The surface that the binder covered on this Actinomycetes dehydratase was built mainly from loops. One presented a proline and a phenylalanine between two glycines, another offered a serine and a threonine, and charged side chains lay around them. The binder was a helical miniprotein of 91 residues.

Target sequence, possibly a single domain of the enzyme: MTIFSSVDHLKESKGIDLGRTRPVTVSQTRINDFAAVTEDEQWIHVDPERAAEGPFGTTIAHGFLTLSLAGPFLLELLQVDGVSASINYGLNRVRFPSTVPSGSVLHGEGRLIDVVERVEAVDAIVELSIFAVGSTRPACVAESVIRLVL

Starting binder sequence: SAAGEFLAVLAEYRPGDEELRQEMIEILENATDEEIENIFRAVHALAFGDEEGNVDQELLEEVLANARYAREEKGMTAEGMLEHLLAIAAQ

Backbone model:
């Protein structure tokens, strides 16, 4: 958890490593729940017997499930005092370089790559990388825009 | 190349297009083992590659091993190979 005392402190910290989050387990139950609520019930996600003979050898999480963890991960990685709101404004780009097998344990790592001035707001641009435990390559890389309302 | 031919059809393919689906099956049916592996590598690079085409080698090797096992030990047909390739592309 990285806590900035003010927006001015944040502006001075471009390029800083925000650290890493606590881990989150992506169980088959979580994958099944995500599949049901997003209406993406493809066999590669929800059919363990078929997936065992599939290209990945097991069921895998949806890329968007992995990305959905960006919300809580970014809240943990970046906290800024002295703002009236912190808005998940959007994403500039997202990539999924590797899969997330069922049962994987994930954490997020963040870097503050830019701070952009706006009218009565500041945009923190954070590069979020999501890793499975034991992997050196990320399952998801997202350039996130967090709008901090002044 | 067989990989290039496959990728060109895949780029135009949409679910339900039986003509293009059959074209991809024919490419796989006529491909050598080496050409099939190259098709899997190409689709994997499309799905997971960075801007330079680099991929996680451990994931690639696992995907290739699973496909080889399915072909050699489980009798996976060209239609089965297409289902693997579409799953890789759609992940």
């Amino acid at each position: 958890m990285t806590i900035f005392s003010s927006v001015d402190h944040l502006k001075e910290s471009k390029g800083i490593d925000l650290g890493r989050t606590r881990p989150v387990t992506v169980s088959q139950t979580r994958i099944n729940d995500f599949a049901a609520v997003t209406e993406d019930e493809q066999w590669i996600h929800v059919d363990p017997e078929r997936a065992a003979e599939g290209p990945f050898g097991t069921t895998i999480a949806h890329g968007f499930l992995t990305l959905s963890l960006a919300g809580p991960f970014l809240l943990e990685l970046l906290q800024v005092d002295g703002v009236s709101a912190s808005i998940n404004y959007g994403l500039n780009r997202v990539r999924f370089p590797s899969t997330v097998p069922s049962g994987s344990v994930l954490h997020g790592e963040g870097r503050l790559i830019d701070v952009v001035e706006r009218v009565e707001a500041v945009d923190a641009i954070v590069e979020l990388s999501i890793f499975a435990v034991g992997s050196t390559r990320p399952a998801c890389v997202a350039e996130s825009v967090i709008r901090l309302v002044l | 190349s067989a990989a290039g031919e496959f990728l060109a059809v895949l780029a135009e393919y949409r679910p339900g297009d039986e003509e293009l689906r059959q074209e991809m099956i024919e490419i796989l049916e006529n491909a050598t083992d080496e050409e099939i592996e190259n098709i899997f590598r190409a689709v994997h690079a499309l799905a997971f590659g960075d801007e330079e085409g680099n991929v996680d080698q451990e994931l690639l090797e696992e995907v290739l091993a699973n496909a080889r096992y399915a072909r050699e030990e489980k009798g996976m047909t060209a239609e089965g190979m297409l289902e693997h390739l579409l799953a890789i592309a759609a992940q």

All structures and binding outcomes described here were estimated by computation, and none was measured.

In the starting model, the binder's Phe48, on helix 3, rested against the target's Phe56, Ser98 and Thr99, while helices 4 and 5 gathered around the target's Pro55. Each step edited the running best, initially this design.

The first step changed phenylalanine 48 to leucine and glutamate 51 to glutamine, and was predicted to be strongly affinity-reducing. The variant could not be placed reliably on the target, so its contacts were unknown. Leucine lacked the broad aromatic face of Phe48, and glutamine lacked the charge with which Glu51, in a binder loop, had paired with the target's Arg95. Either loss could have mattered, and the starting design was retained.

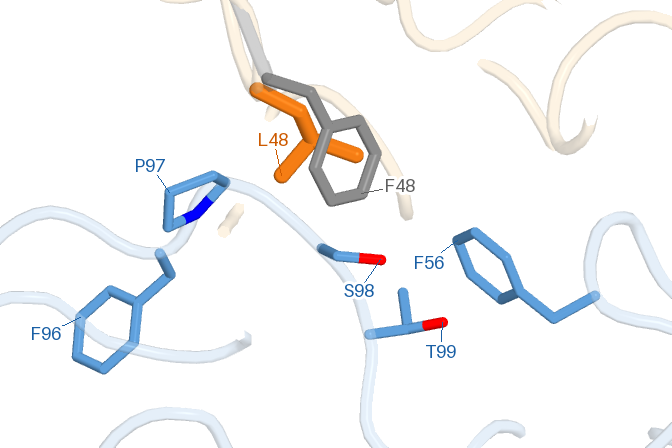
Phenylalanine 48 to leucine, laid onto the earlier pose, with the old side chain in gray, the new in orange and target residues including Phe56, Ser98 and Thr99 in blue. Dashes in these pictures mark polar contacts in a single prediction; only those that persist from model to model count as bonds in the text.

With asparagine 66 changed to arginine, on helix 4, the binder outperformed the running best in predicted binding. Asn66 had touched the target's Pro55 and hydrogen-bonded to its backbone, whereas Arg66 lay against the target's Phe56 and Gly57. The longer reach along this loop apparently outweighed the lost hydrogen bond, and the edit was kept.

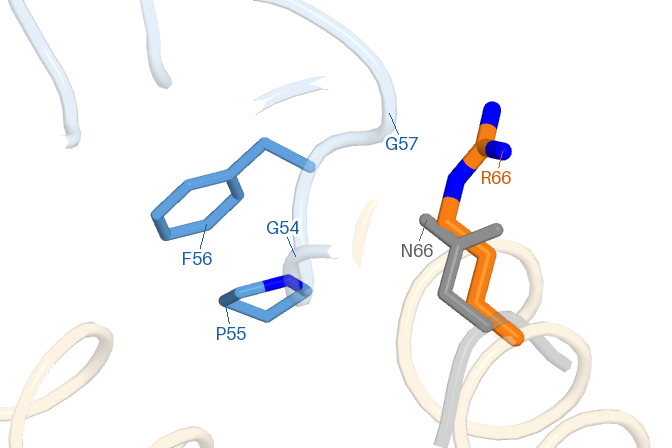
Asparagine 66 to arginine, beside the target's Gly54, Pro55, Phe56 and Gly57.

The computed effect of alanine 70 to phenylalanine on binding was positive. One turn farther along helix 4, Ala70 had made no lasting contact, but the new ring reached the target's Glu53, whose methylene groups can offer a nonpolar surface. The added packing seemed to compensate for the binder's Arg66 leaving the target's Phe56, and Phe70 was carried forward.

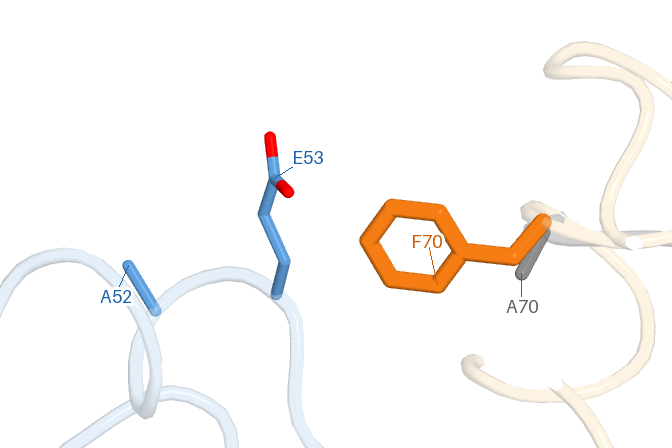
Alanine 70 to phenylalanine, beside the target's Ala52 and Glu53.

On helix 5, histidine 84 to tyrosine together with alanine 87 to histidine was expected to be highly detrimental to binding. His84 had hydrogen-bonded to the target backbone at Glu53 and covered Gly54 and Pro55, while Ala87 had fitted against the target's Trp43 and Pro55. No dependable arrangement emerged for the variant, which was dropped. A ring may have crowded the space that suited alanine, although the edits could not be judged separately.

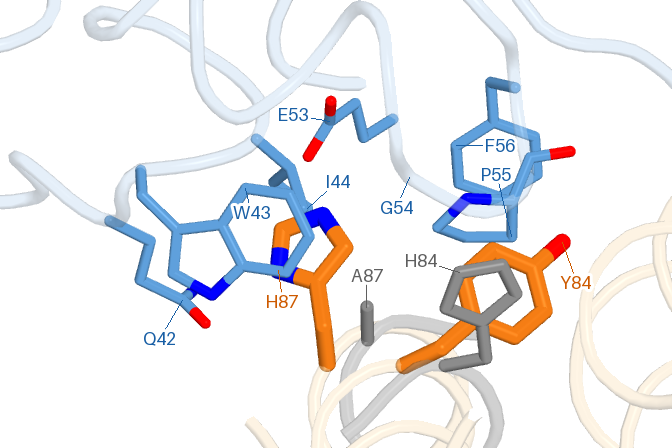
Alanine 87 to histidine and histidine 84 to tyrosine, laid onto the earlier pose near the target's Trp43, Ile44, Glu53 and Pro55.

Changing phenylalanine 70 to arginine gave an estimated affinity below that of the running best. Arg70 still lay against the target's Glu53, now forming a salt bridge with it and a hydrogen bond to the backbone of neighboring Ala52, and the binder's Arg66 regained the target's Phe56. The contacts alone did not explain the decline. Possibly the polar pairings did not repay the cost of shedding water. Phe70 stayed.

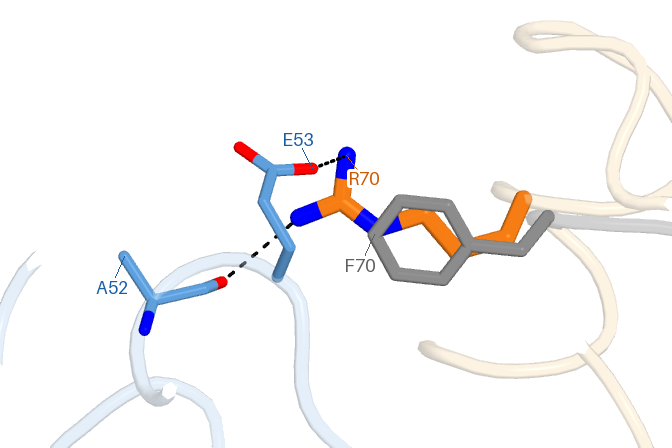
Phenylalanine 70 to arginine, beside the target's Ala52 and Glu53.

Phenylalanine 48 to tyrosine was modelled as affinity-reducing and was not kept. The tyrosine preserved contact with the target's Phe56 and Thr99 and also met Ser98. Elsewhere, Phe56 gained the binder's Arg66 and lost its Gln91. Because the ring's packing survived, the added hydroxyl may have been awkward to accommodate.

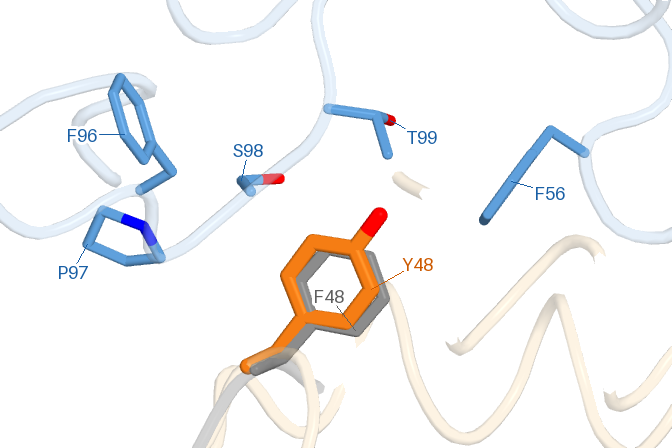
Phenylalanine 48 to tyrosine, among the target's Phe56 and Phe96 through Thr99.

The next step combined valine 63 to isoleucine, arginine 66 to asparagine, phenylalanine 70 to histidine and histidine 84 to asparagine, and fell far short of the running best in predicted binding. On helix 4, Ile63 held the target's Phe56 but lost Pro55, Asn66 traded packing on Pro55 and Gly57 for a hydrogen bond to the Pro55 backbone, and His70 remained on Glu53. Asn84 still touched the target's Gly54 and Pro55 but lacked the bond to the Glu53 backbone. Thinner coverage of this loop probably outweighed a new salt bridge from the binder's Asp56 to the target's Arg137. The set was discarded.

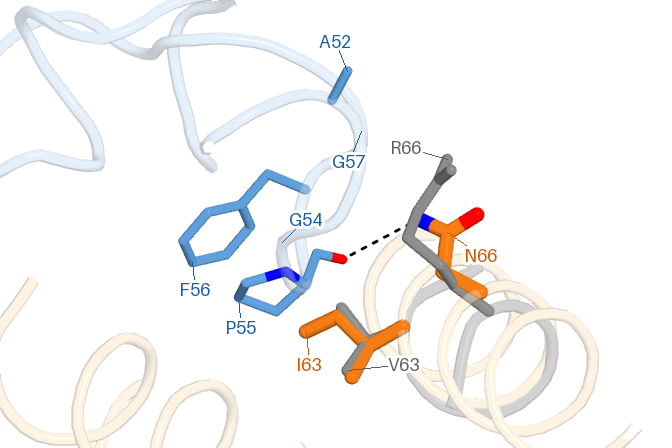
Arginine 66 to asparagine and valine 63 to isoleucine, around the target's Pro55, Phe56 and Gly57.

Together, aspartate 33 to proline, isoleucine 36 to valine, glutamate 62 to arginine and histidine 84 to tryptophan had a positive predicted effect on binding. Positions 33 and 36 on helix 3 and 62 on helix 4 had no persistent target contact before or after. Trp84 gave up histidine's hydrogen bond and spread across the target's Glu53, Gly54 and Pro55, while the binder's Ala87 and Gln91 lost touch with Pro55 and Phe56, respectively. A broad indole should suit the exposed backbone at a glycine, but its contribution was not isolated. All four edits were carried forward.

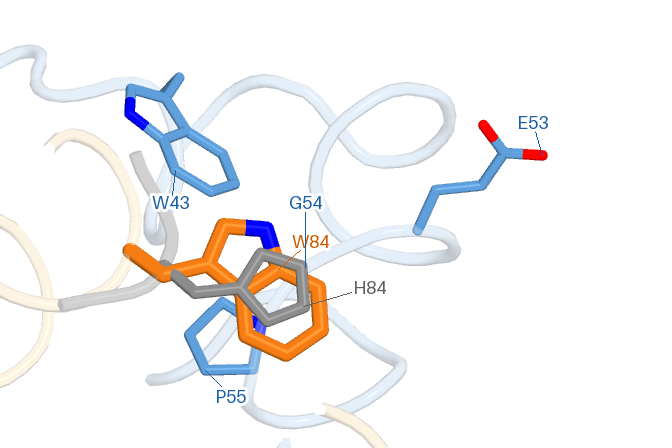
Histidine 84 to tryptophan, near the target's Trp43, Glu53, Gly54 and Pro55.

Phenylalanine 48 to aspartate was expected to be very harmful to binding. The ring had by then nestled among the target's Phe56, Pro97, Ser98 and Thr99, whereas aspartate only grazed Phe96, Pro97, Ser98 and Arg137. The binder's Asp56 also lost a hydrogen bond to the target's Ser98, and its Leu59 replaced Val63 against the target's Phe56. A short, charged side chain presumably left the site underfilled, and the edit was rejected.

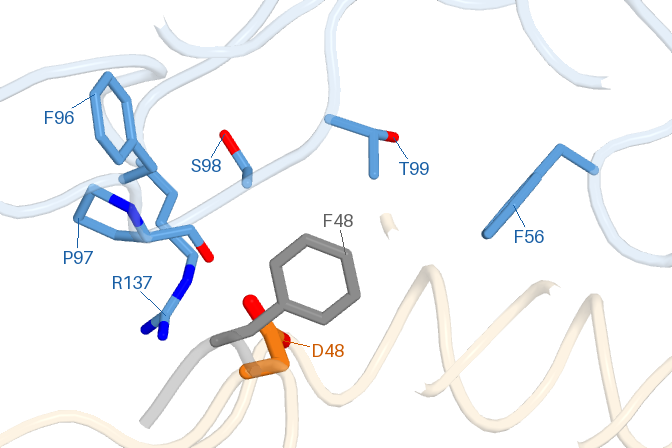
Phenylalanine 48 to aspartate, with the target's Phe56, Phe96 through Thr99 and Arg137.

A variant carrying alanine 2 to valine, alanine 47 to glycine, phenylalanine 48 to tyrosine and phenylalanine 70 to histidine had a lower estimated affinity than the running best. Position 2, on helix 1, stayed out of contact, and Gly47 lost alanine's faint touch on the target's Phe96. Tyr48 kept the target's Phe56 and Thr99 but not Pro97 or Ser98, while His70 remained against Glu53. The binder's Glu51 and Leu59 gained packing on the target's Arg95 and Phe56, respectively. The decline agreed with that for tyrosine alone, though glycine might also have loosened helix 3. None of the edits was retained.

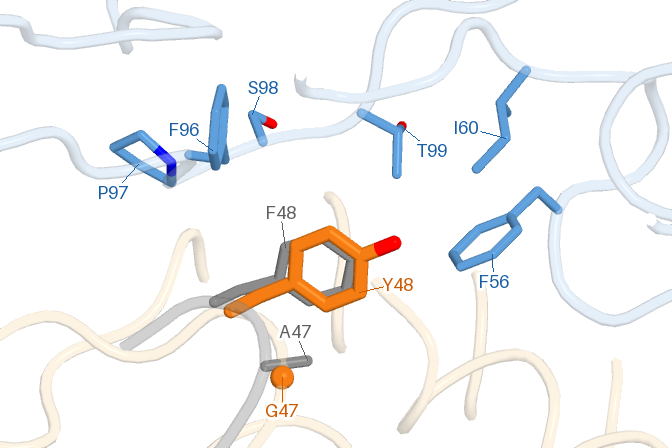
Phenylalanine 48 to tyrosine and alanine 47 to glycine, near the target's Phe56, Ile60 and Phe96 through Thr99.

Phenylalanine 48 to valine was computed to be sharply affinity-reducing and was set aside. Valine merely brushed the target's Phe96 and Pro97, losing Phe56, Ser98 and Thr99, although the binder's Glu51 gained contact with the target's Arg95. Nonpolar character alone seemed insufficient without the reach of the ring.

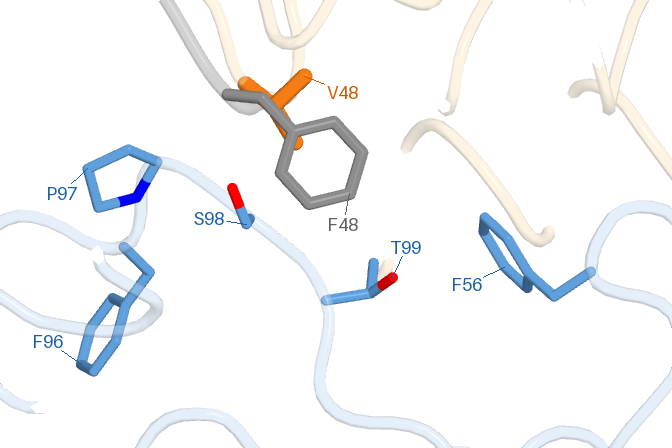
Phenylalanine 48 to valine, among the target's Phe56 and Phe96 through Thr99.

Alanine 45 to valine, paired with methionine 76 to leucine, surpassed the running best in predicted binding, and both were kept. Neither position, on helix 3 and in a loop respectively, steadily touched the target before or after. The binder's Asp56 gained packing against the target's Ser98. An adjustment within the binder was plausible, but the contacts offered no direct explanation.

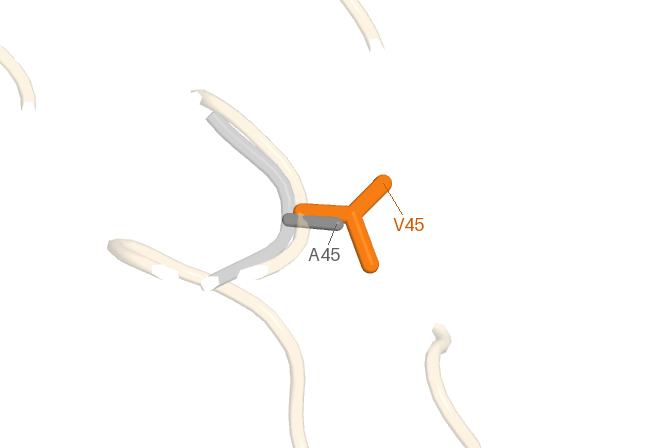
Alanine 45 to valine, with no target residue near enough to be drawn.

The modelled effect of glutamate 51 to tyrosine with glutamate 83 to tyrosine on binding was negative. Glu51 had by this stage formed a salt bridge with the target's Arg93, and Glu83, on helix 5, another with its Arg50. Tyr51 lay along the target's Arg93, Val94, Arg95 and Val141, hydrogen-bonding to the backbones of Arg93 and Val141, while Tyr83 met the target's Trp43 and Arg50. The binder's Asp56 lost its packing on Ser98 of the target. Charge pairing at one or both sites appeared more valuable than the wider contact, and the glutamates stayed.

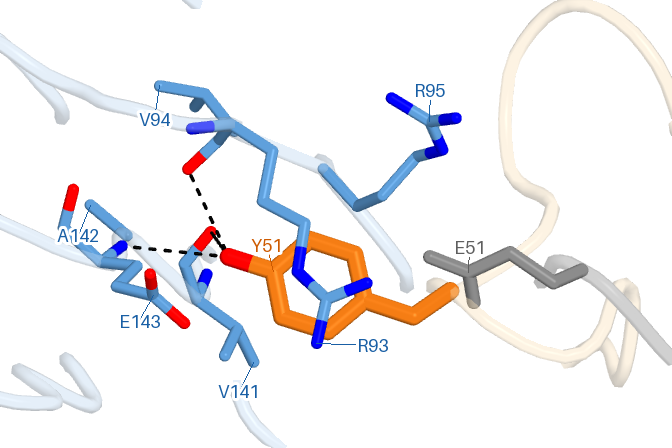
Glutamate 51 to tyrosine, beside the target's Arg93, Val94, Arg95 and Val141.

Isoleucine 88 to valine, on helix 5, was predicted to be detrimental to binding. Isoleucine had spanned the target's Pro55 and Phe56, but valine, one carbon smaller, reached only Pro55, and the binder's Asp56 again lost its packing against the target's Ser98. The extra reach probably mattered, and Ile88 was retained.

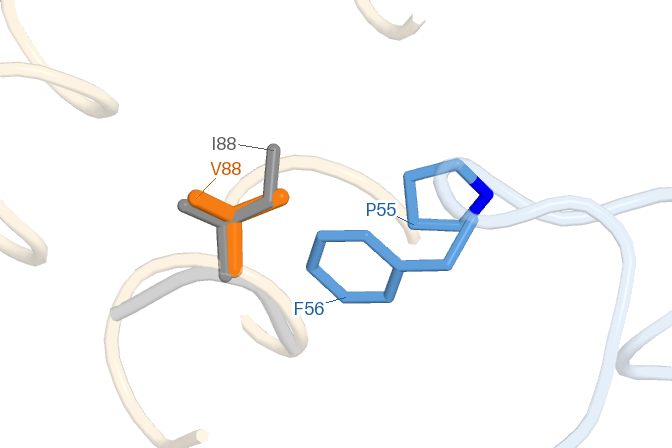
Isoleucine 88 to valine, beside the target's Pro55 and Phe56.

With valine 55 to tryptophan, aspartate 56 to tyrosine, leucine 59 to glutamine and arginine 66 to asparagine, estimated affinity was far below that of the running best. In the binder's loop, Val55 had grazed the target's Arg137, and Asp56 had leaned on that arginine and hydrogen-bonded to Ser98. Leu59 had also touched the target's Ser98, while Arg66 had come to bond with the target backbone at Ala52 and Gly54. The variant had no trustworthy placement and was dropped. Added bulk and lost hydrogen bonds were both possible causes.

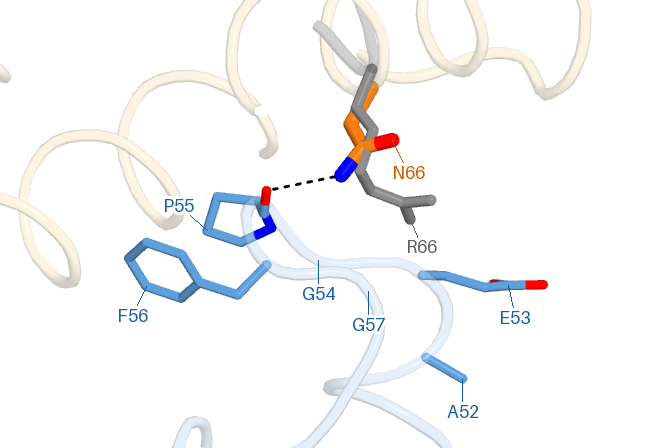
Arginine 66 to asparagine, with the target's Ala52 through Gly57.

Arginine 66 to tyrosine with alanine 90 to glutamine was modelled as strongly affinity-reducing. Tyr66 covered the target's Pro55, Phe56 and Gly57 but lacked arginine's backbone hydrogen bonds to Ala52 and Gly54. Position 90, on helix 5, only skimmed the target's Gln42 in either form. The lost bonds were thus the likelier cause, though the edits were not separated, and neither was kept.

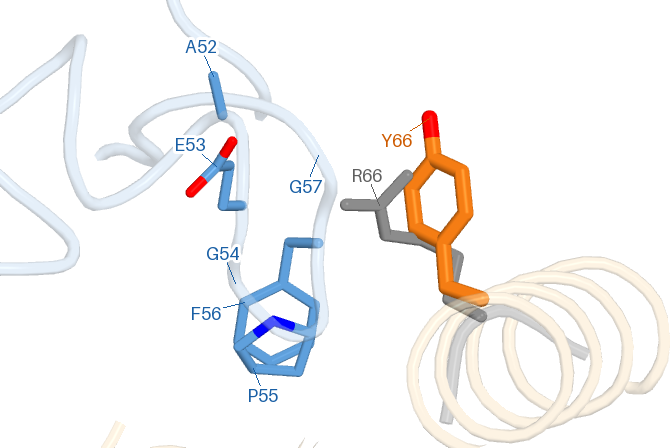
Arginine 66 to tyrosine, with the target's Ala52 through Gly57.

Tryptophan 84 to threonine with isoleucine 88 to methionine greatly underperformed the running best in predicted binding. The original pair had covered the target from Glu53 to Phe56, and the variant could not be positioned with confidence. Threonine probably offered too little surface, and flexible methionine may have fitted less firmly than isoleucine. Both edits were discarded.

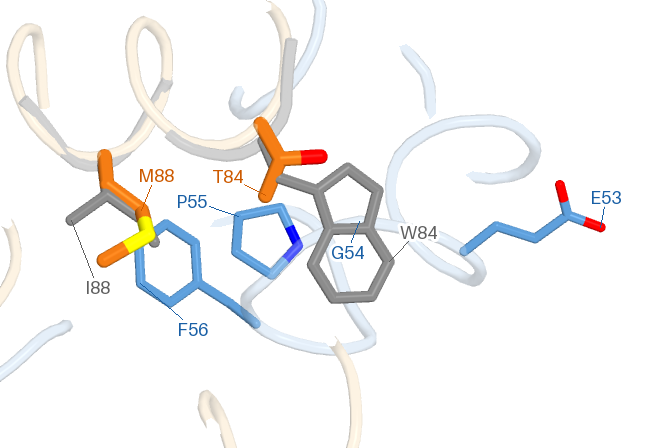
Tryptophan 84 to threonine and isoleucine 88 to methionine, with the target's Glu53 through Phe56.

The best design overall emerged from the twelfth step, with a confidently modelled interface and far better predicted binding than the start. It had acquired Pro33, Val36, Val45, Arg62, Arg66, Phe70, Leu76 and Trp84.

Final binder sequence: SAAGEFLAVLAEYRPGDEELRQEMIEILENATPEEVENIFRAVHVLAFGDEEGNVDQELLERVLARARYFREEKGLTAEGMLEWLLAIAAQ

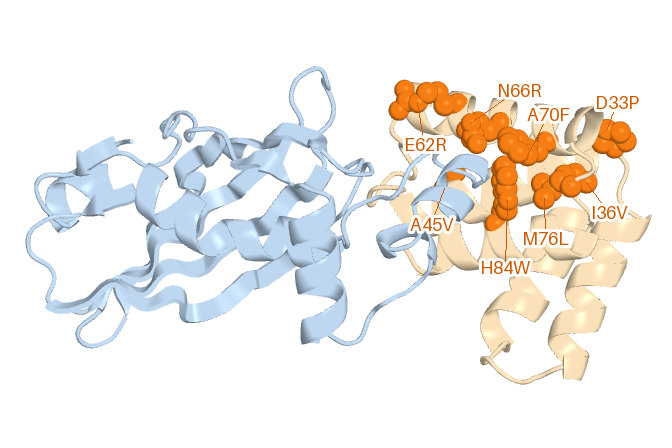
The whole final complex, with the target in pale blue, the binder in pale orange and the side chains that differ from the start as orange spheres.

The predictions favored a binder that set phenylalanine at position 48 between the target's Phe56 and its Pro97 to Thr99 loop, and that closely covered the target from Ala52 to Gly57. That coverage came from arginine at 66 bonding to the backbone, phenylalanine at 70 against Glu53, and valine at 63 and isoleucine at 88 against Pro55 and Phe56. Tryptophan at 84 completed it, although it was favored only alongside other edits. Around this center, the preferred design kept glutamates at 51 and 83 opposite target arginines, Asp56 and Leu59 at the target's Ser98, and a small alanine at 87, all on the evidence of combined edits. The predictions disfavored shrinking, charging or hydroxylating the side chain at 48, shortening that at 88, and replacing Arg66 or Phe70, even where the replacement appeared to make more contacts.